# Mutating a nanobody against a DUF1844 domain-containing protein

The starting design was a 121-residue nanobody (VHH) modelled against a DUF1844 domain-containing protein from Armatimonadota. All structures and binding effects here were computed, not measured, and could be wrong.

Target sequence: MDKAAGEPKEPIDVHLLAAVMAEQLAGIAWCKLGLQPDPVTGKIEKDLDQAKTAIDLVAYLATVVDPKLDEDDRRRMNGLVRDLRLNYVEKRKEAGDGS

Starting nanobody: QVQLVESGGGLVQAGGSLRLSCAASGRLSIFSYMGWFRQAPGKEREFVAVVRWVLGSTDYAHSVKGRFTISRDNAKNTVYLQMNSLKPEDTAVYYCAVLHFLGPEPRIDYWGQGTQVTVSS

Predicted starting complex, target first:
């Protein structure tokens, strides 16, 4: 990844790339949980199977980036994974509740 | 804790330029963005520009694309907003902010105090 104009270029760092991927997949997970508009359609639509896939990827990527995180970032990432999982369980429960 | 101090605001004629700076005191993270928001009198605070702190990618409000450029200097812990081709509509208090996009919506963790930009016709 290139830095902003005027800074020296450095080789791609896989851990920084993994952090970018985790952030982007978390954003998609929120969309698939029905909590954010889809970036392509602009609509809020749940797809809990895709949400689960995105969340599992975020959780795995979190383990990859973990050695590079300071304490604050580690808390943020751990909180993110926990919050995504909690929301998934809640949304899955809502979808299965025929009442 | 991060504290943000803006500078560089002022009065400028339409068509002119200003460069805003925002120095952060404290550590910014791999997930942090720094950005600029603005608020004109009687209006809601609106997004202007953001830079991903570690990686340097940027995004802009549509109204400022092509005229404003955000950049940062990681070594000085400072973000800049170069404002060119200024219009009276750009008159506002400009606020520096630190943001994170890990939740279902962007979270602004820290705000600066603001710096006035006034563009006269």
């Amino acid at each position: 990844m290139d830095k902003a104009a005027g800074e020296p270029k450095e080789p791609i760092d896989v851990h920084l790339l993994a952090a970018v991927m985790a952030e982007q997949l978390a954003g998609i997970a929120w969309c698939k949980l029905g909590l954010q508009p889809d970036p392509v359609t602009g609509k809020i639509e749940k797809d809990l199977d895709q949400a689960k896939t995105a969340i599992d990827l975020v959780a795995y990527l979190a383990t990859v980036v973990d050695p590079k995180l300071d304490e604050d970032d580690r808390r943020r990432m751990n909180g993110l994974v926990r919050d995504l999982r909690l929301n998934y369980v809640e949304k899955r429960k809502e979808a299965g509740d025929g009442s | 804790q991060v504290q943000l101090v803006e500078s560089g605001g002022g009065l400028v004629q339409a068509g002119g330029s200003l460069r805003l700076s925002c120095a952060a005191s404290g550590r910014l993270s791999i997930f942090s963005y720094m950005g600029w928001f603005r608020q004109a009198p009687g209006k809601e605070r609106e997004f202007v520009a953001v830079v991903r702190w570690v990686l340097g990618s940027t995004d802009y409000a549509h109204s400022v694309k092509g005229r404003f450029t955000i950049s940062r200097d990681n070594a000085k812990n400072t973000v800049y907003l170069q404002m060119n081709s200024l219009k009276p509509e750009d008159t506002a208090v400009y606020y520096c902010a630190v943001l994170h996009f890990l939740g279902p919506e962007p979270r602004i963790d820290y705000w600066g105090q603001g710096t006035q930009v006034t563009v006269s016709s």

Numbering runs sequentially along each chain, without an antibody scheme. CDR1 lay against the target's helices at A19, E23, D73 and M77, with R27 reaching target D70. CDR2 covered target L16 and V20 and paired with E23. CDR3 reached target W30, Q36 and L80, and its D109 formed a salt bridge with target R76. Each trial started from the best design so far and was compared with it.

## The CDR3 tip

Trial 1 made P104S in CDR3, where the proline packed on target W30 and its backbone hydrogen-bonded to target Q36. Our model suggested that P104S greatly hindered recognition of the target. No reliable pose emerged. Serine lacks proline's rigidity and nonpolar ring, and either may have mattered.

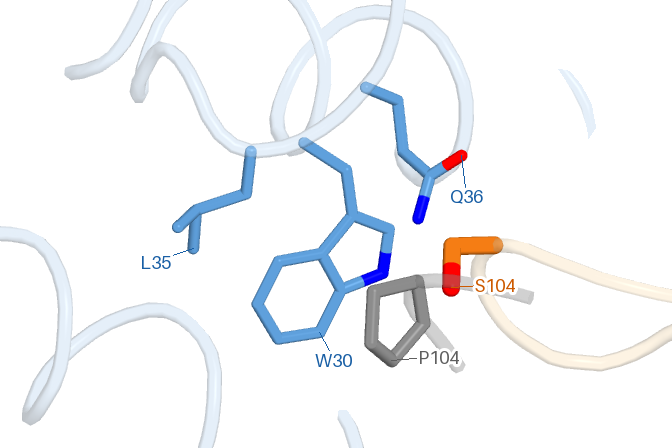
P104S near target W30, L35 and Q36, with the old side chain gray, the new one orange and target residues blue. Each close-up shows one of several predicted models, with close polar atoms joined by dashes; the text follows the consensus of the predictions, so the two can differ.

Trial 2 made G103S next door, where the glycine backbone hydrogen-bonded to target W30. The predicted binding verdict was worse. Serine only grazed W30, perhaps because the bond needed a backbone shape that glycine adopts more easily.

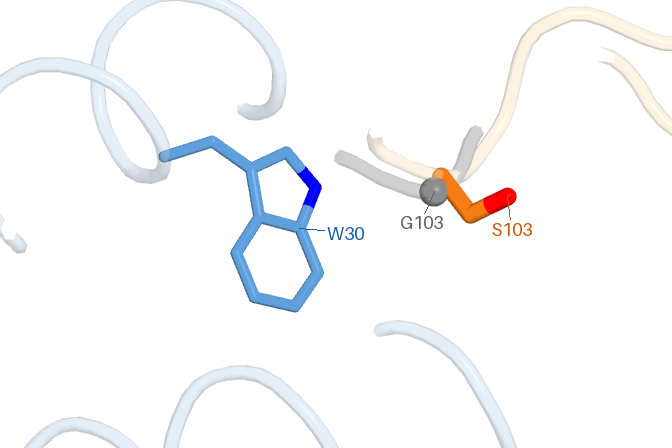
G103S beside target W30.

Trial 3 made P104D, again replacing the proline against target W30 and Q36. Our calculations indicated that it strongly disfavored complex formation. The binder could not be placed with confidence, and a carboxylate is probably a poor partner for tryptophan's aromatic face.

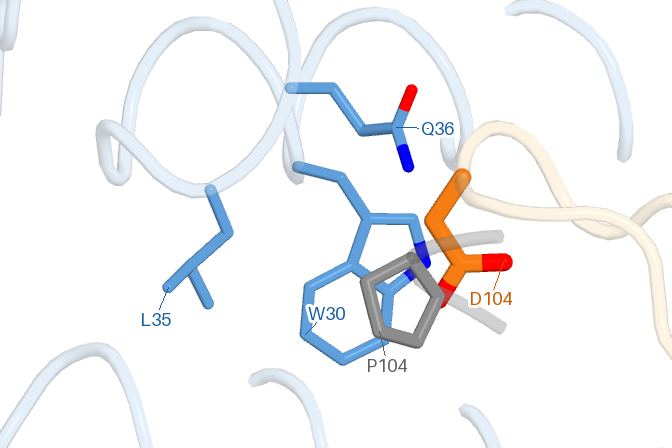
P104D laid onto the earlier design's pose, with target W30, L35 and Q36.

## CDR1, CDR2 and the helical face

Trial 4 combined S29T and F31L in CDR1. S29 hydrogen-bonded to target D73, and F31 packed on target A19, D73 and M77. The predicted effect on binding was detrimental. The pose became uncertain. Leucine may have underfilled the site, or threonine's methyl may have crowded D73, but neither was tested alone.

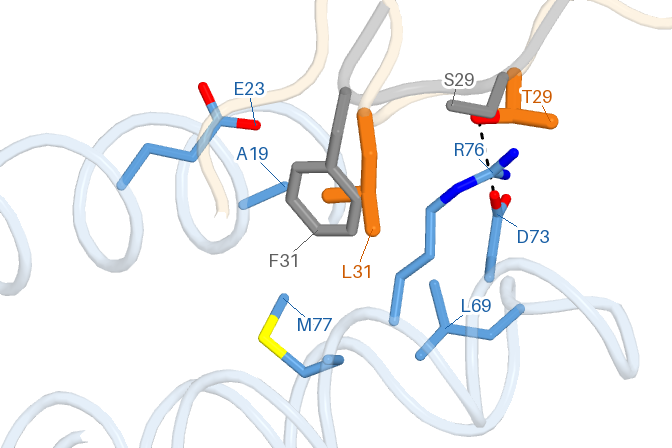
S29T and F31L with target A19, E23, L69, D73, R76 and M77.

Trial 5 paired F31Y with P104R, changing the ring on target A19, D73 and M77 and the proline on target W30. In this binder, the pair was a large setback for predicted binding. No dependable pose was found. Given the earlier proline replacements, P104R could have been enough, so this said little about tyrosine.

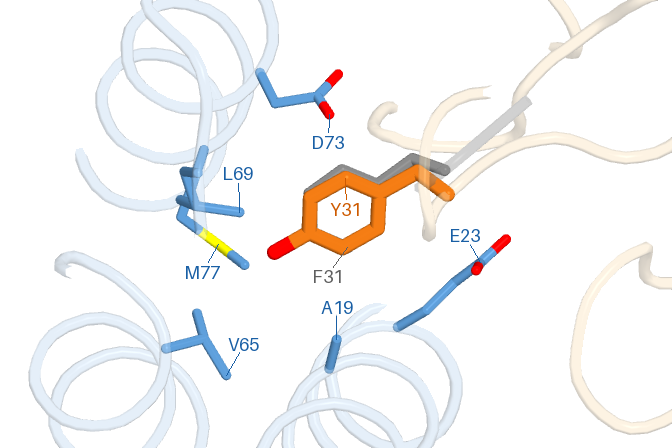
F31Y with target A19, E23, V65, L69, D73 and M77.

Trial 6 made I30V in CDR1 and L55D in CDR2. I30 packed on target A19 and L69, with a backbone hydrogen bond to D73, while L55 packed on target L16 and V20. The variant looked like a better binder in the model, and both mutations were carried forward. V30 kept the backbone bond but lost the packing, and D55 hardly reached V20. These contacts did not explain the gain, and neither mutation could be credited alone.

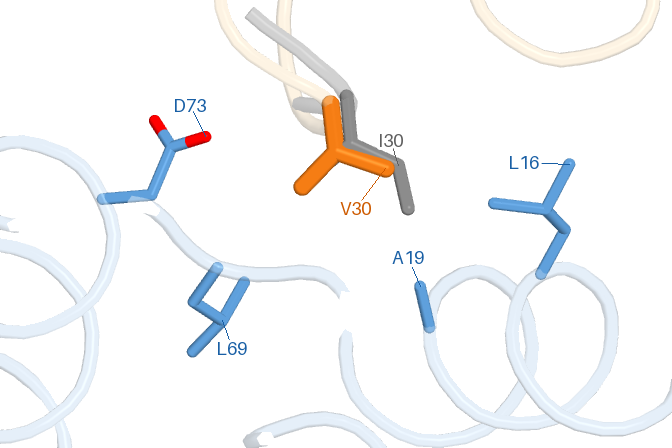
I30V with target L16, A19, L69 and D73.

Trial 7 combined V30H and R52F. V30 supplied the backbone bond to target D73, and CDR2's R52 packed on target V20 and formed a salt bridge with E23. Our model suggested that the pair severely hindered recognition. It gave no trustworthy pose. Phenylalanine cannot form that salt bridge and histidine may have crowded CDR1, but their effects could not be separated.

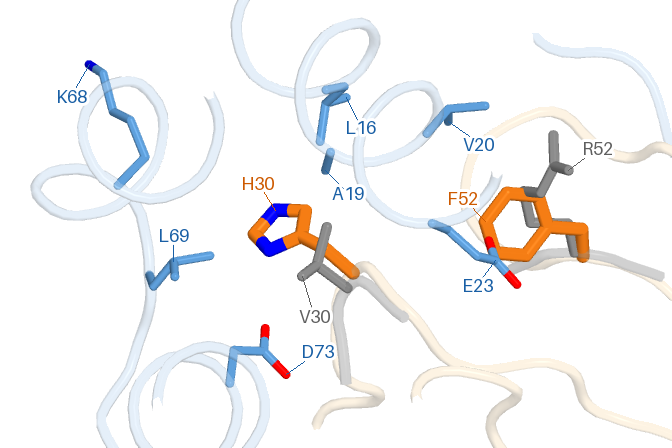
V30H and R52F with target L16, A19, V20, E23, K68, L69 and D73.

Trial 8 made R52S alone, replacing the arginine on target V20 and E23. The computed verdict on binding was far worse. The complex had no well-defined pose. Arginine offers a long stem for packing and a positive tip, and serine's lack of both probably explained the drop.

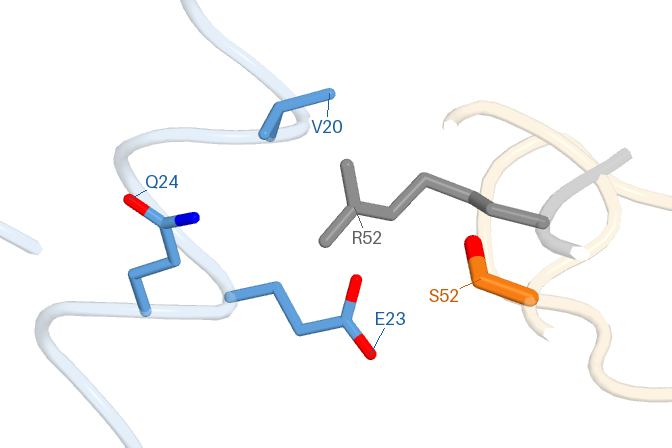
R52S with target V20, E23 and Q24.

## CDR3 and the neighboring loops

Trial 9 made F101N in CDR3, where the phenylalanine only brushed target E23. Our calculations indicated that it favored complex formation, and it was kept. N101 made equally little contact with E23. A polar residue may have suited this fringe position better, though no new interaction accounted for the gain.

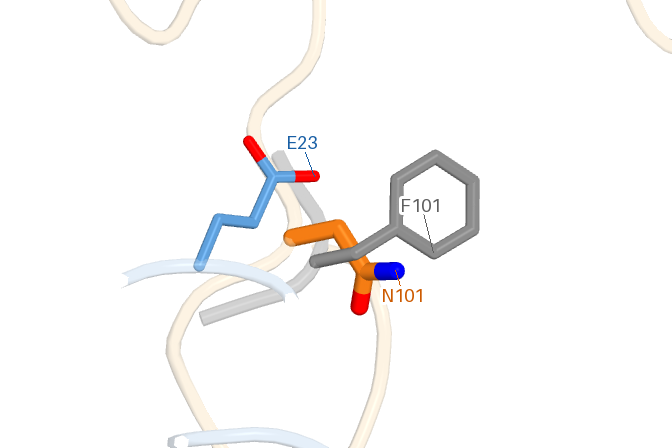
F101N beside target E23.

Trial 10 combined F31W and L102I. F31 now packed on target A19, L69, D73 and M77. CDR3's L102 packed on target E23, R76 and L80, with a backbone bond to W30. The modelled effect on binding was unfavorable. W31 kept that packing, added target R76 and hydrogen-bonded to the A19 backbone, while I102 retained only the W30 bond and L80 packing. Binder R27 gained a salt bridge with target D73, and S29 lost a hydrogen bond it had acquired to target R76. Isoleucine's shorter reach or tryptophan's bulk may have outweighed the additions.

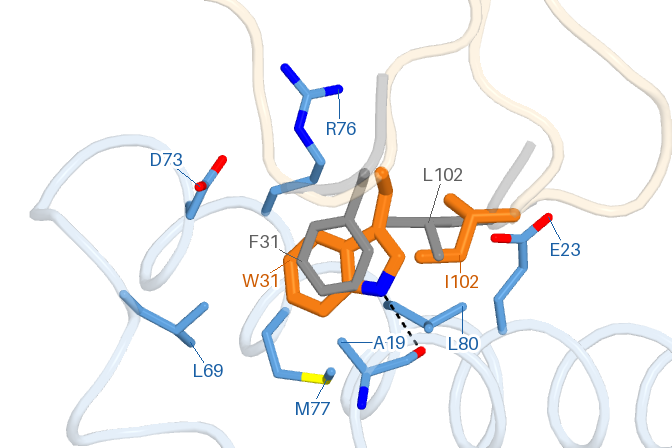
F31W and L102I with target A19, E23, L69, D73, R76, M77 and L80.

Trial 11 made R107S at a CDR3 position with no lasting target contact. It was predicted to be a neutral change for binding and was not kept. Serine also stayed clear of the target. Binder H100 gained packing and a hydrogen bond with target R76 while S29 lost its bond there, possibly an even exchange.

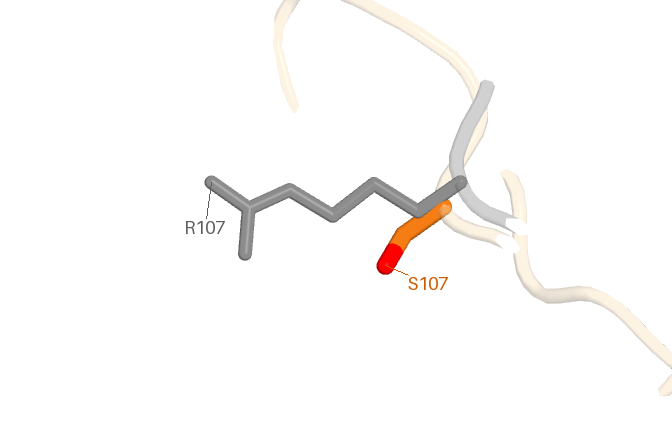
R107S, with no target residue close enough to draw.

Trial 12 made G103R, replacing the glycine whose backbone bonded to target W30. The modelled variant looked like neither a better nor a worse binder, so glycine stayed. R103 gave up W30 but packed on target L80 and D83, formed a salt bridge with D83 and hydrogen-bonded to the G79 backbone. Binder H100 again replaced S29 at target R76, and the backbone bonds from V30 to target D73 and P104 to target Q36 disappeared. Unlike serine here, arginine apparently reached far enough to offset its losses.

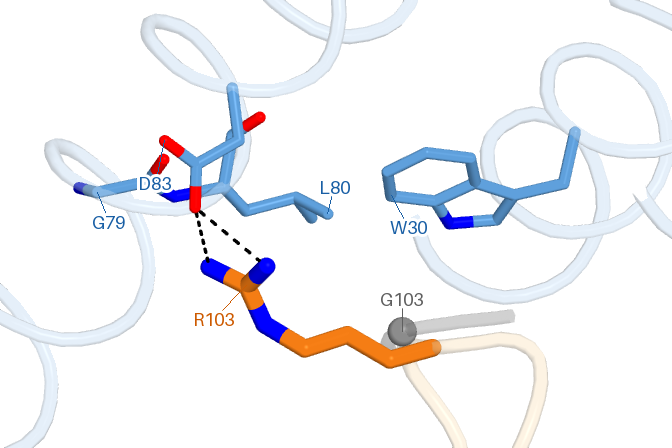
G103R with target W30, G79, L80 and D83.

Trial 13 combined L102F and P104L. L102 packed on target E23, R76 and L80 and bonded to W30, while P104 contacted target W30 and Q36. Our model suggested that the pair hindered recognition. F102 traded target E23 for M77, L104 added packing on target L35 and Q36, and both kept their backbone bonds. Binder D55 also packed on target V20. However, binder S29, V30 and G103 lost their hydrogen bonds to target R76, D73 and W30, respectively. The larger side chains may have nudged the loops out of register.

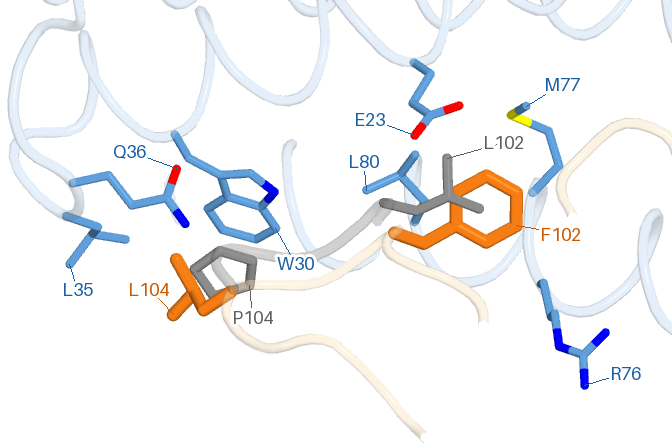
L102F and P104L with target E23, W30, L35, Q36, R76, M77 and L80.

Trial 14 paired F31Y with R52T, changing the ring on target A19, L69, D73 and M77 and the arginine on target V20 and E23. The verdict on predicted binding was much worse. No convincing pose resulted. As with R52S, losing the arginine could have sufficed, leaving tyrosine's own effect unknown.

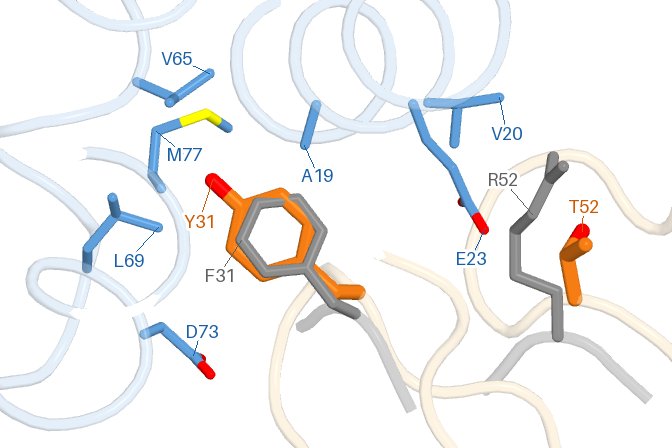
F31Y and R52T with target A19, V20, E23, V65, L69, D73 and M77.

## Along CDR1

Trial 15 made S29D, where the serine hydrogen-bonded to target D73 and R76. Our calculations indicated that it disfavored complex formation. D29 formed a salt bridge with R76 but pressed against the similarly charged D73. Binder H100 gained packing on target R76, while V30 and G103 lost their backbone bonds to target D73 and W30. Repulsion probably outweighed the new salt bridge.

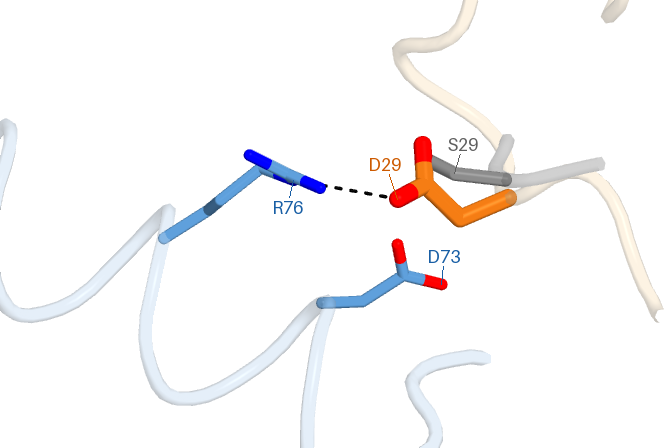
S29D with target D73 and R76.

Trial 16 made S32A, at a position without a persistent target contact. The predicted effect on binding was favorable, and the mutation was kept. Alanine made no steady contact either, so the benefit may have been indirect, perhaps through the shape of CDR1.

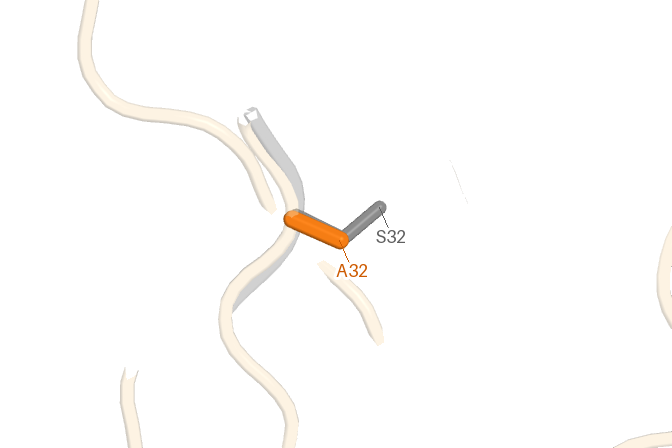
S32A, with no target residue near enough to show.

## The resulting complex

The best design carried I30V, S32A, L55D and F101N, and was predicted to bind far better than the start.

Final nanobody: QVQLVESGGGLVQAGGSLRLSCAASGRLSVFAYMGWFRQAPGKEREFVAVVRWVDGSTDYAHSVKGRFTISRDNAKNTVYLQMNSLKPEDTAVYYCAVLHNLGPEPRIDYWGQGTQVTVSS

Its interface was modelled with confidence and included the target's N-terminal segment. Binder Y33, S57 and D59 packed on target M1, G56 and T58 made backbone hydrogen bonds with target A4 and D2, and framework R72 formed a salt bridge with target E7. Binder R52 still packed on target V20, but its salt bridge with E23 was absent, as was R27's with target D70.

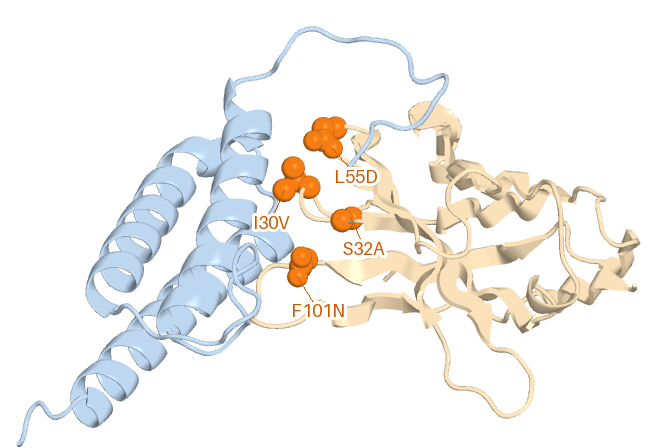
The whole final complex, with the target pale blue, the binder pale orange and side chains differing from the start as orange spheres.

## What this target wants from a binder

The predictions favored keeping the central contacts and changing their surroundings. On the helices, that meant phenylalanine at binder position 31 against target A19, L69 and M77, although its replacements were only tested in pairs. It also meant a long arginine at 52 over target V20 and a small, neutral hydrogen-bond donor at 29 beside target D73. Binder Y33 on target E23, V54 on L16 and D109 on R76 were present in both the starting and final models, but were never varied.

In CDR3, the predictions favored L102, G103 and P104, which combined nonpolar packing with backbone bonds to target W30 and Q36. Arginine at 103 was a comparable alternative through target D83.

The models argued against polar replacements for binder P104, a short side chain at 52 and negative charge beside target D73. Extra bulk and contacts did not ensure better predicted binding. The gains came with smaller side chains at binder positions 32 and 101, and at 30 and 55 together.